The target is a PQQ-like domain-containing protein from Hymenobacter, possibly one domain of a longer chain: MISSERNKVLVDGSVFYQTRYHITQLLELAEMYLLVEVSPLGILYNDNVTAISPAGELLWKAQVLPSVSGAVDNPYMSVRETEGQLWASNWLGWAVQLDPANGHILQKVWTK
The binder is a 72-residue minibinder, and its starting sequence was: QNFNFDFKSEEGRRELLRVARALLSGASSLEEKELIMQSILAAARESFSPEEEEESISLNLELRGVFHRAIQ

Co-folded model of the target and the binder:
Amino acid sequence: MISSERNKVLVDGSVFYQTRYHITQLLELAEMYLLVEVSPLGILYNDNVTAISPAGELLWKAQVLPSVSGAVDNPYMSVRETEGQLWASNWLGWAVQLDPANGHILQKVWTK
Amino acid sequence: QNFNFDFKSEEGRRELLRVARALLSGASSLEEKELIMQSILAAARESFSPEEEEESISLNLELRGVFHRAIQ
């Protein structure tokens, strides 16, 4: 059983992986786990989607999503798998398709 | 612009969120909404020390949720 509590990923009650900041989402995929973190206010942390392997090793961190206004504080808010594709959304309504091999942005879509 | 709220009290945070919703509902463009949100985040970040990480994360989540719901 895999779960998360604060900044820890737990497997059968044991710490499997630990992030820098609070985990707000854990998404289990066929060959990796995706973690979404939220930092404290004032801490710039835009590559806040982390992929880890089934062995608990860091695979990649998602490419930073550029802001339309030029603002530097633009973290991701959620991740999802839809029709075999990996998507991440920010807090402003932008969604990006991520390459599961390296976390790079393949396309960007306005969802609002 | 200067936001003078007690970011650490329950009453101050409630008032901040109320004002944030009002400002965002009055904004006419995505760019204006983002600038308002960044201004609020900038003001809030100066109110927390590194030792207040949990409170800071909690407010960040609340603000981001309000911002996300205000975008159309």
């Amino acid at each position: 059983m895999i779960s998360s509590e604060r900044n820890k990923v737990l497997v059968d009650g044991s710490v499997f992986y630990q992030t820098r900041y609070h985990i707000t989402q854990l998404l289990e995929l066929a060959e990796m786990y995706l973690l979404v973190e939220v930092s404290p206010l004032g801490i710039l942390y835009n590559d806040n989607v982390t992929a880890i392997s089934p062995a608990g090793e860091l695979l990649w961190k998602a490419q930073v999503l550029p802001s339309v206004s030029g603002a530097v504080d633009n973290p991701y808010m959620s991740v999802r798998e839809t029709e075999g594709q990996l998507w991440a959304s920010n807090w402003l309504g932008w969604a990006v398709q991520l390459d599961p091999a390296n976390g790079h942005i393949l396309q960007k879509v306005w969802t609002k | 612009q200067n936001f003078n709220f007690d970011f650490k009290s329950e009453e101050g945070r409630r008032e901040l969120l109320r004002v944030a919703r009002a400002l965002l509902s009055g904004a006419s463009s995505l760019e204006e909404k983002e600038l308002i949100m960044q201004s609020i985040l900038a003001a809030a970040r100066e109110s927390f020390s590194p030792e207040e990480e949990e409170e800071s994360i909690s407010l960040n989540l609340e603000l981001r949720g309000v911002f996300h719901r205000a975008i159309q």

The site combined strands and loops. At one end lay a loop with target Val38, Ser39, Pro40 and Leu41, near Arg6 and His22. At the other lay target Trp91, Leu92, Trp110 and Lys112, with Met77 and Asp73 close by. The binder covered it with helices 2 and 3. Helix 3 ran the length of the site, with Glu54 paired to target Arg6, Asn60 at the Val38 to Leu41 loop, Arg64 paired to target Asp73, and Ile71 by Trp110. Helix 2 added Leu30, Glu34, Met37 and Gln38 near the tryptophans and Asp73, and Arg45 by target Leu41.

Every structure and every verdict on binding here came from a prediction model; they are reasonable guesses, and nothing was measured. Each mutant was built on the best design so far and compared with it.

The first mutant carried Glu34Asp + Arg64Ala + His68Phe, and the binder was predicted to bind the target far less readily. The best design so far stayed as it was. Glu34 in helix 2 had hydrogen-bonded to target Ser69, Arg64 in helix 3 had formed a salt bridge with target Asp73, and His68 had packed on Met77 while its side chain bonded to the backbone of Trp91. The model could not place the mutant reliably, so its new contacts are unknown. Losing the charge at 64 may have hurt, but three edits came together and none can be blamed alone.

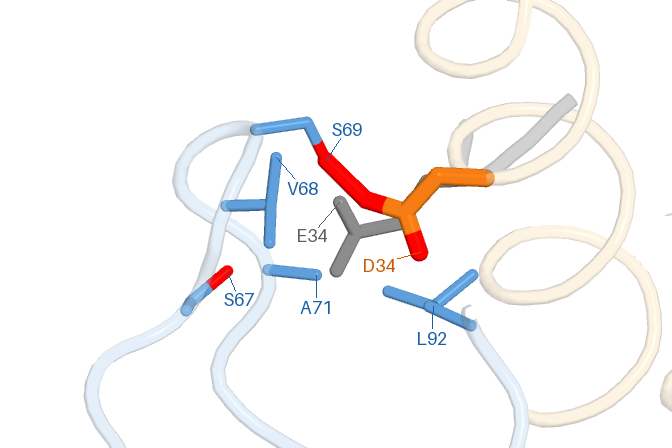
Glu34Asp in close-up, with the old side chain in gray, the new one in orange and target Ser67, Val68, Ser69, Ala71 and Leu92 in blue. These views use one predicted model apiece and draw its polar contacts as dashes; the discussion ignores those that don't recur across predictions.

The Arg64Ile variant, set against the best design so far, was predicted to be a weaker binder of the target, and it was not kept. Arg64 had paired with target Asp73 and lain against Pro75 and Trp91. Isoleucine turned instead to target Val38 and Met77. The likely reason is charge: a greasy side chain cannot answer the aspartate, and its new contacts did not make up for that.

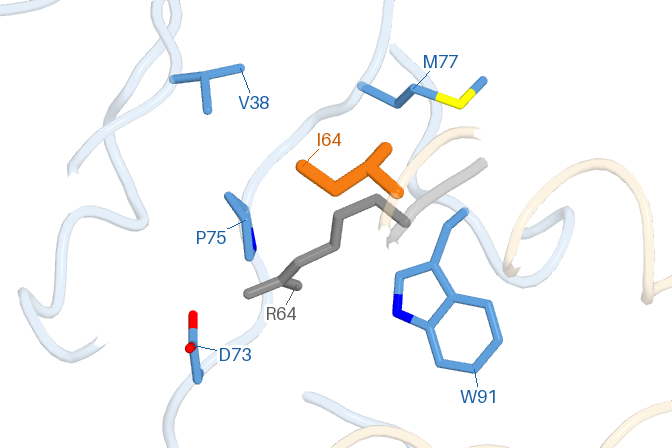
Arg64Ile in close-up, with target Val38, Asp73, Pro75, Met77 and Trp91.

Glu54Asp, near the start of helix 3, was expected to leave affinity for the target about the same, so the best design so far did not change. The shorter acid kept the salt bridge with target Arg6 and added a hydrogen bond and packing at target His22. Elsewhere, binder Gln38 lost its bond to the backbone of Asp73. Keeping the negative charge opposite Arg6 probably explains why so little changed.

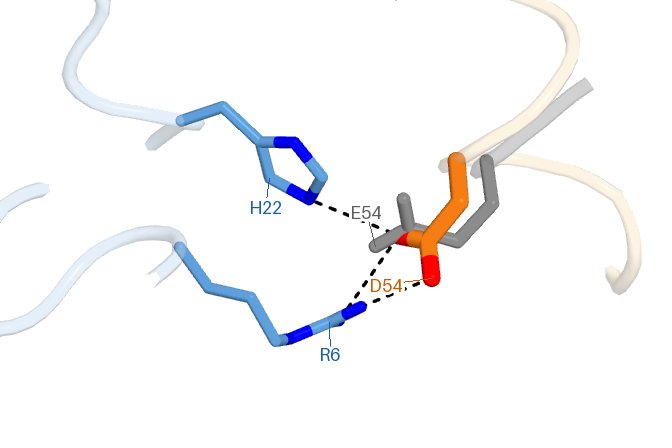
Glu54Asp in close-up, with target Arg6 and His22.

When Asn60Tyr was modeled, the complex with the target was predicted to be strongly destabilized, and the edit was dropped. Asn60, midway along helix 3, had sat against target Val38 and Leu41, its side chain bonded to the backbone of Ser39. No trustworthy placement came out for tyrosine. Size is the likely problem: a large ring had to go where a small amide had fitted.

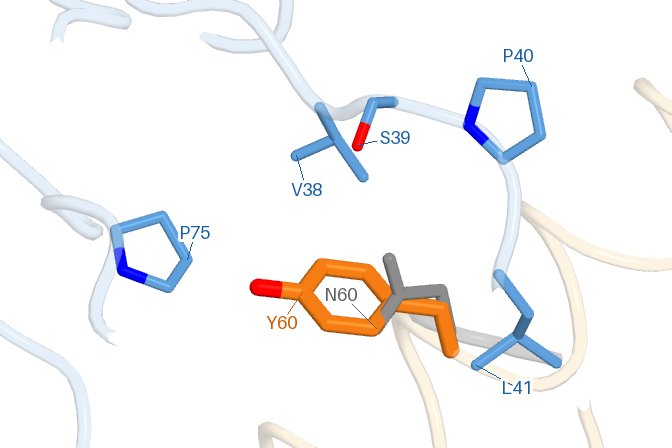
Asn60Tyr laid onto the earlier design's pose, with target Val38, Ser39, Pro40, Leu41 and Pro75.

With Met37Phe + Asn60His + Phe67Tyr, the binder was predicted to bind the target far less readily, and the best design so far stood. Met37 in helix 2 and Phe67 in helix 3 had both packed against target Trp91, while Asn60 held the Ser39 backbone. The mutant's pose was too uncertain to read. Histidine is also bulkier than asparagine, which may have counted against it, but the edits were not tested apart.

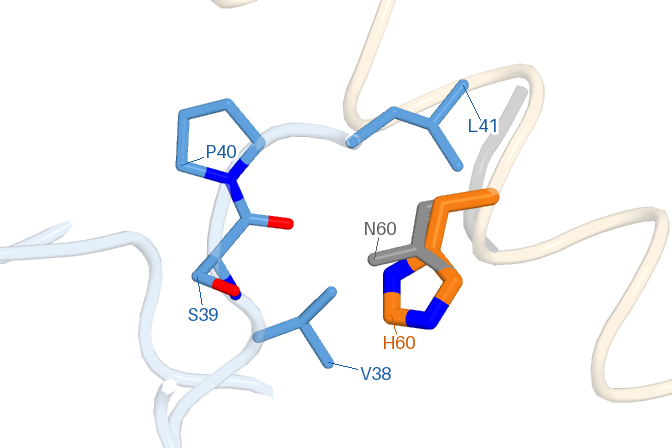
Asn60His laid onto the earlier design's pose, with target Val38, Ser39, Pro40 and Leu41.

The Glu34Ile + Arg64Phe + His68Phe variant, set against the best design so far, was predicted to be a weaker binder of the target, and none of its edits was carried forward. Glu34 and Arg64 gave up their polar partners, target Ser69 and Asp73, for greasy side chains, and His68 gave up its bond to the Trp91 backbone. The model offered no dependable new contacts. An unanswered charge on Asp73 would fit the result, though the trial cannot separate the three edits.

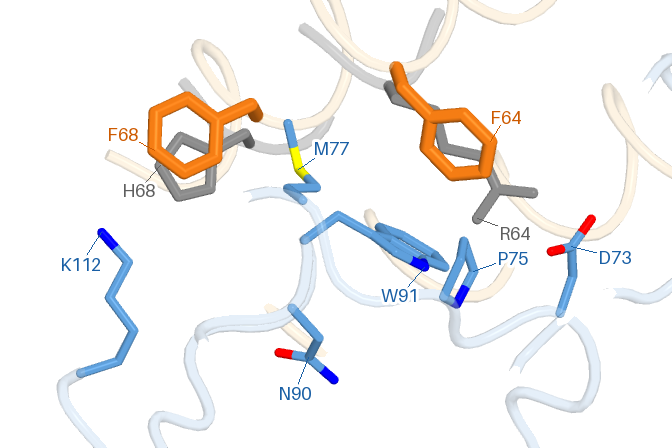
Arg64Phe and His68Phe in close-up, with target Asp73, Pro75, Met77, Asn90, Trp91 and Lys112.

Gly65Arg in the binder was expected to leave affinity for the target about the same, and the best design so far was retained. Position 65, in helix 3, only grazed target Met77 before the edit, and the long arginine did no more. With so little contact either way, a small effect is unsurprising.

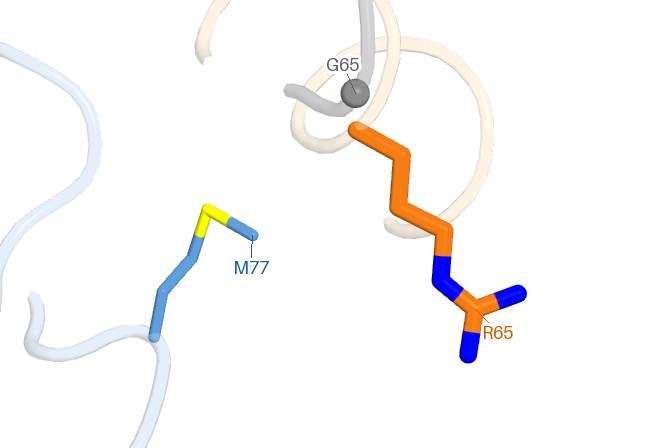
Gly65Arg in close-up, with target Met77.

When Ile57Asp was modeled, the complex with the target was predicted to be destabilized, and the edit was discarded. Ile57, in helix 3, had packed on target His22 and Pro40. The aspartate's contacts could not be read with confidence. The likely reason is polarity: a charged side chain replaced a greasy one that had been resting on the proline.

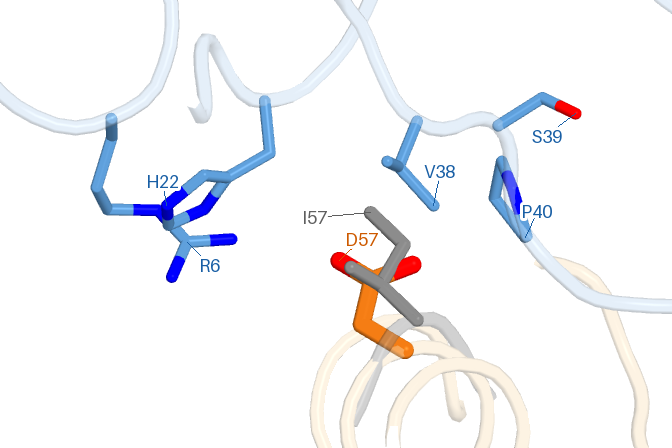
Ile57Asp in close-up, with target Arg6, His22, Val38, Ser39 and Pro40.

Given Leu30Glu, the binder was predicted to bind the target about as before, and the best design so far kept its leucine. Residue 30, in helix 2, packed against target Trp110 with either side chain. That shared contact may be why the change cost so little.

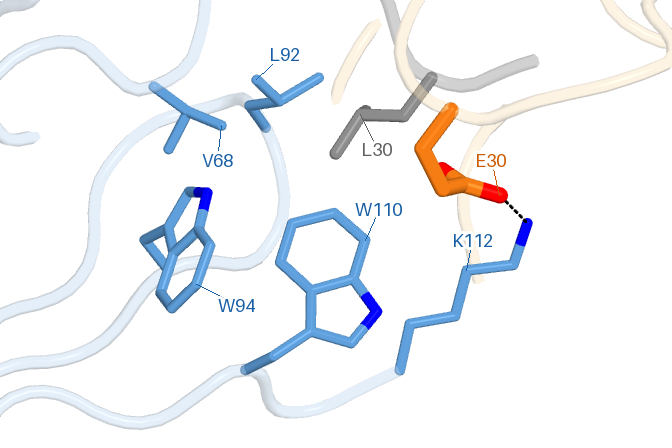
Leu30Glu in close-up, with target Val68, Leu92, Trp94, Trp110 and Lys112.

The His68Phe variant, set against the best design so far, was predicted to be a stronger binder of the target; it became the new best, and Phe68 was carried forward. His68, late in helix 3, had packed on target Met77 and bonded through its side chain to the backbone of Trp91. Phenylalanine gave up both and packed on the side chains of Trp91 and Lys112. A greasy ring against the tryptophan probably outweighed the lost hydrogen bond.

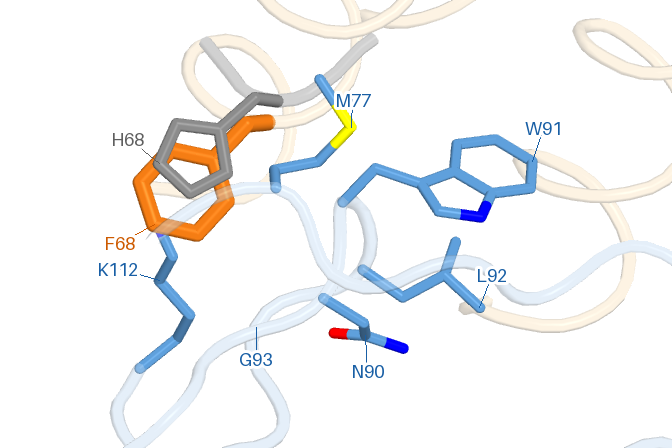
His68Phe in close-up, with target Met77, Asn90, Trp91, Leu92, Gly93 and Lys112.

Leu41Met in the binder was expected to lower affinity for the target, and the edit was not kept. Binder Leu41, in helix 2, packed on target Leu41, which happens to share its number, and methionine did the same. The contacts do not explain the loss.

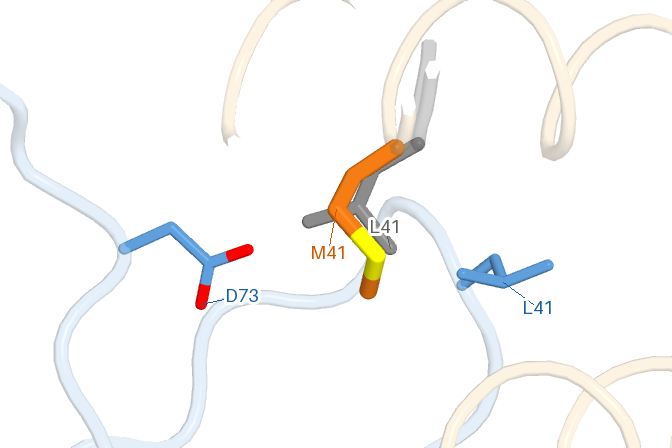
Leu41Met in close-up, with target Leu41 and Asp73.

When Ser56Ile was modeled, the complex with the target was predicted to be strongly destabilized, and the best design so far was left alone. Ser56, in helix 3, had packed on target Pro40 while its side chain bonded to the backbone of Leu41. The isoleucine mutant had no reliable pose. Isoleucine cannot form that hydrogen bond, which is the likeliest cause.

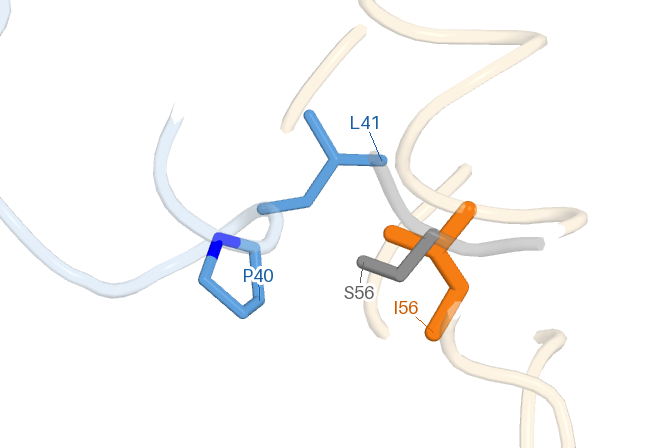
Ser56Ile in close-up, with target Pro40 and Leu41.

Bearing Leu30Pro + Ile57Ala + Asn60Tyr, the binder was predicted to bind the target far less readily, and all three edits were dropped. Leu30 had packed on target Trp110, Ile57 on His22, Val38, Ser39 and Pro40, and Asn60 had held the Ser39 backbone. The new contacts could not be trusted. Asn60Tyr alone had looked just as damaging in the starting design, so its bulk may account for much of this, but the share of the other two is unknown.

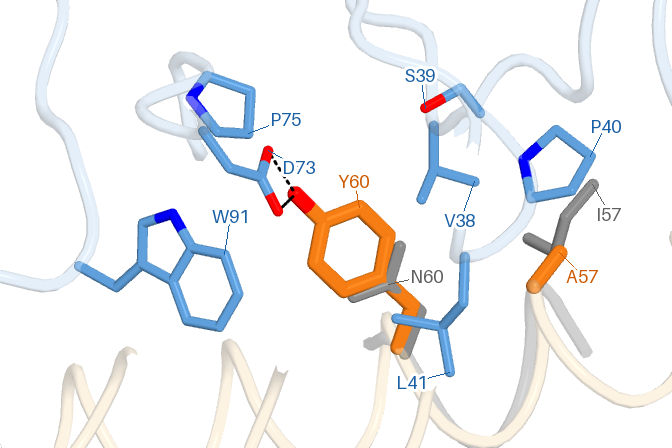
Asn60Tyr and Ile57Ala in close-up, with target Val38, Ser39, Pro40, Leu41, Asp73, Pro75 and Trp91.

The Glu34Leu + Phe67Trp + Phe68Tyr variant, set against the best design so far, was predicted to be a weaker binder of the target, so Glu34, Phe67 and Phe68 remained. Trp67 still packed on target Trp91 and Leu92 and gained a side-chain bond to the Trp91 backbone; Tyr68 kept Trp91 and Lys112 and added Met77. Leu34, however, made only faint contact where glutamate had bonded to Ser69. Binder Gln38 also came off Trp91, and Arg64 off Met77. The lost polar contact at 34 is one possible reason, not an isolated one.

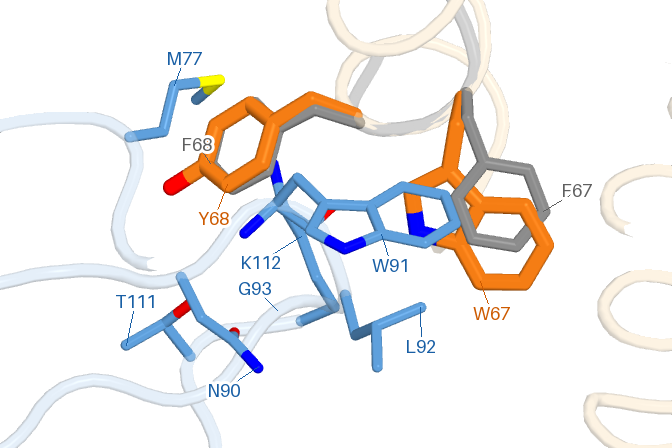
Phe68Tyr and Phe67Trp in close-up, with target Met77, Asn90, Trp91, Leu92, Gly93, Thr111 and Lys112.

Gln72Asn, at the binder's last residue, was expected to lower affinity for the target, and glutamine was retained. Gln72 had packed on target Lys112; asparagine only skimmed Gly93, Thr111 and Lys112. Binder Phe68 also lost its packing on Lys112, and Gln38 its packing on Trp91. The shorter side chain probably reached less well.

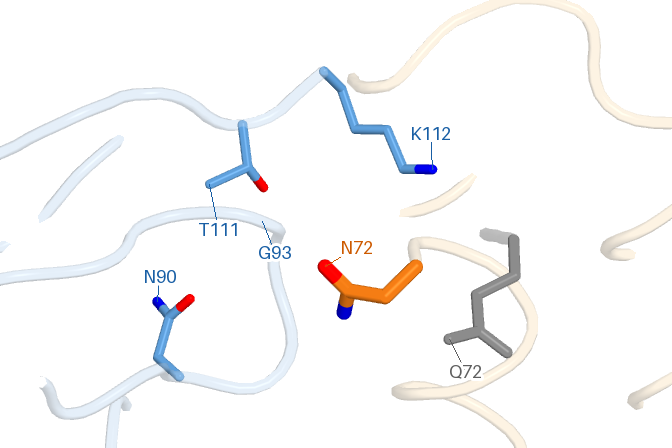
Gln72Asn with the old binder laid onto the new pose, showing target Asn90, Gly93, Thr111 and Lys112.

When Arg45Ala + Glu62Gln + Ile71Val was modeled, the complex with the target was predicted to be stabilized, and all three edits passed into the new best design. Ala45, in helix 2, kept target Leu41 but let go of Gly42. Residue 62, in helix 3, had no lasting target contact before or after. Val71, near the end of helix 3, kept Trp110 but lost Leu92 and Lys112, while Phe68 gained Leu92. On balance the contacts do not explain the improvement, and no single edit can claim it.

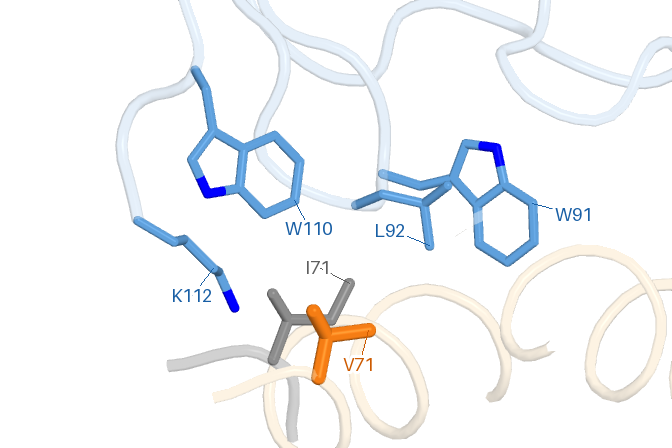
Ile71Val in close-up, with target Trp91, Leu92, Trp110 and Lys112.

With Leu30Glu + Glu34Ala + Phe68Arg, the binder was predicted to bind the target less readily, and the best design so far was unchanged. Leu30 had packed on target Val68 and Trp110, and Glu34 had bonded to Ser67 and Ser69; their replacements held nothing steadily. Phe68 had packed on Trp91, Leu92 and Lys112, and its backbone had bonded to Lys112, whereas Arg68 only brushed Trp91. Val71 lost Trp110 as well. Putting a positive charge near Lys112 may have contributed, but the edits cannot be told apart.

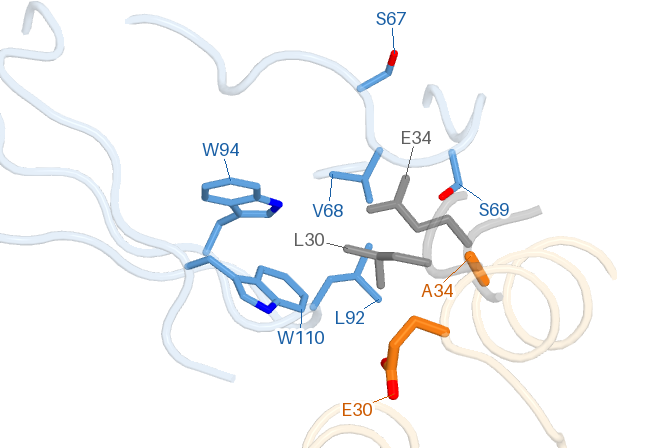
Glu34Ala and Leu30Glu in close-up, with target Ser67, Val68, Ser69, Leu92, Trp94 and Trp110.

The Leu30Phe + Glu34Leu + Gly65Gln variant, set against the best design so far, was predicted to be a stronger binder of the target, and its three edits were kept. Phe30 packed on target Leu92 and Trp110, and Gln65 now packed on Met77. Leu34 gave up glutamate's hydrogen bonds for light contact with Ser69, Ala71, Trp91 and Leu92. Elsewhere, Glu54 gained His22, Phe67 gained Leu92 and Val71 gained Lys112, while Gln38 lost its bond to the Asp73 backbone and Phe68 lost Leu92. The larger aromatic ring at 30 may have helped, but the gain belongs to the set.

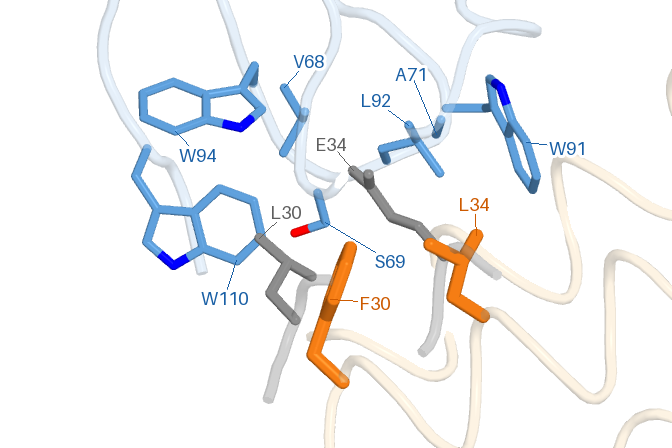
Glu34Leu and Leu30Phe in close-up, with target Val68, Ser69, Ala71, Trp91, Leu92, Trp94 and Trp110.

This last mutant was the best design overall, predicted to bind far better than the starting one. It carries Leu30Phe, Glu34Leu, Arg45Ala, Glu62Gln, Gly65Gln, His68Phe and Ile71Val: QNFNFDFKSEEGRRELLRVARALLSGASSFEEKLLIMQSILAAAAESFSPEEEEESISLNLQLRQVFFRAVQ

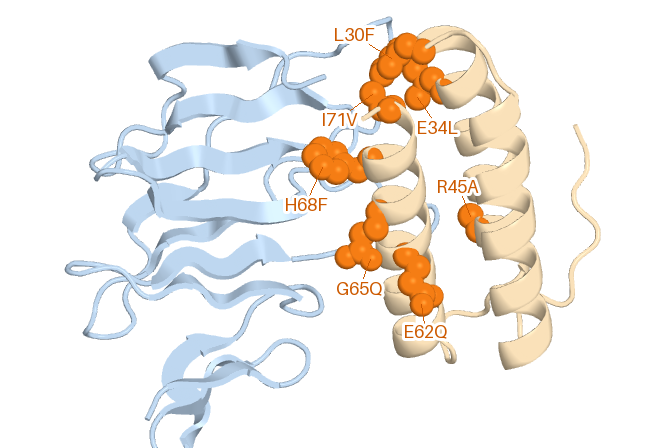
The whole final complex, with the target in pale blue, the binder in pale orange and the side chains that differ from the start as orange spheres.

What, then, do the predictions favor against this target? At the Val38 to Leu41 loop, they favor small polar side chains that bond to the target's backbone: serine at 56 and asparagine at 60. Isoleucine at 56 and tyrosine at 60 were each predicted to be very costly alone, and histidine at 60 fared badly in company. Between them, position 57 wants a greasy side chain over Pro40 and His22; aspartate there was unfavorable.

Charges should match. Arginine at 64 answers target Asp73, and its loss to isoleucine was predicted to hurt; alanine and phenylalanine appeared only in losing sets. An acid at 54 answers target Arg6, and glutamate and aspartate served about equally.

At the tryptophan end, phenylalanine at 68 is the clearest gain, having been tested alone. Phenylalanine at 30 looks promising beside Trp110, but it was tested only with other edits, and glutamate there was neutral once and part of a losing set later. Phenylalanine at 67 covers Trp91 and Leu92, though its replacements were never tried alone. Position 72 favors glutamine over the shorter asparagine, and position 41 favors leucine over methionine for reasons the contacts do not show.

Some positions remain open. Leucine at 34 appeared in both a losing and a winning set, so its value depends on its neighbors or is hidden by them. Position 65 tolerated arginine, and glutamine there came with a gain. The changes at 45, 62 and 71 are favored only as a group. Above all, the predictions advise against bulk at 56 and 60, a negative charge at 57, and the loss of the positive charge at 64.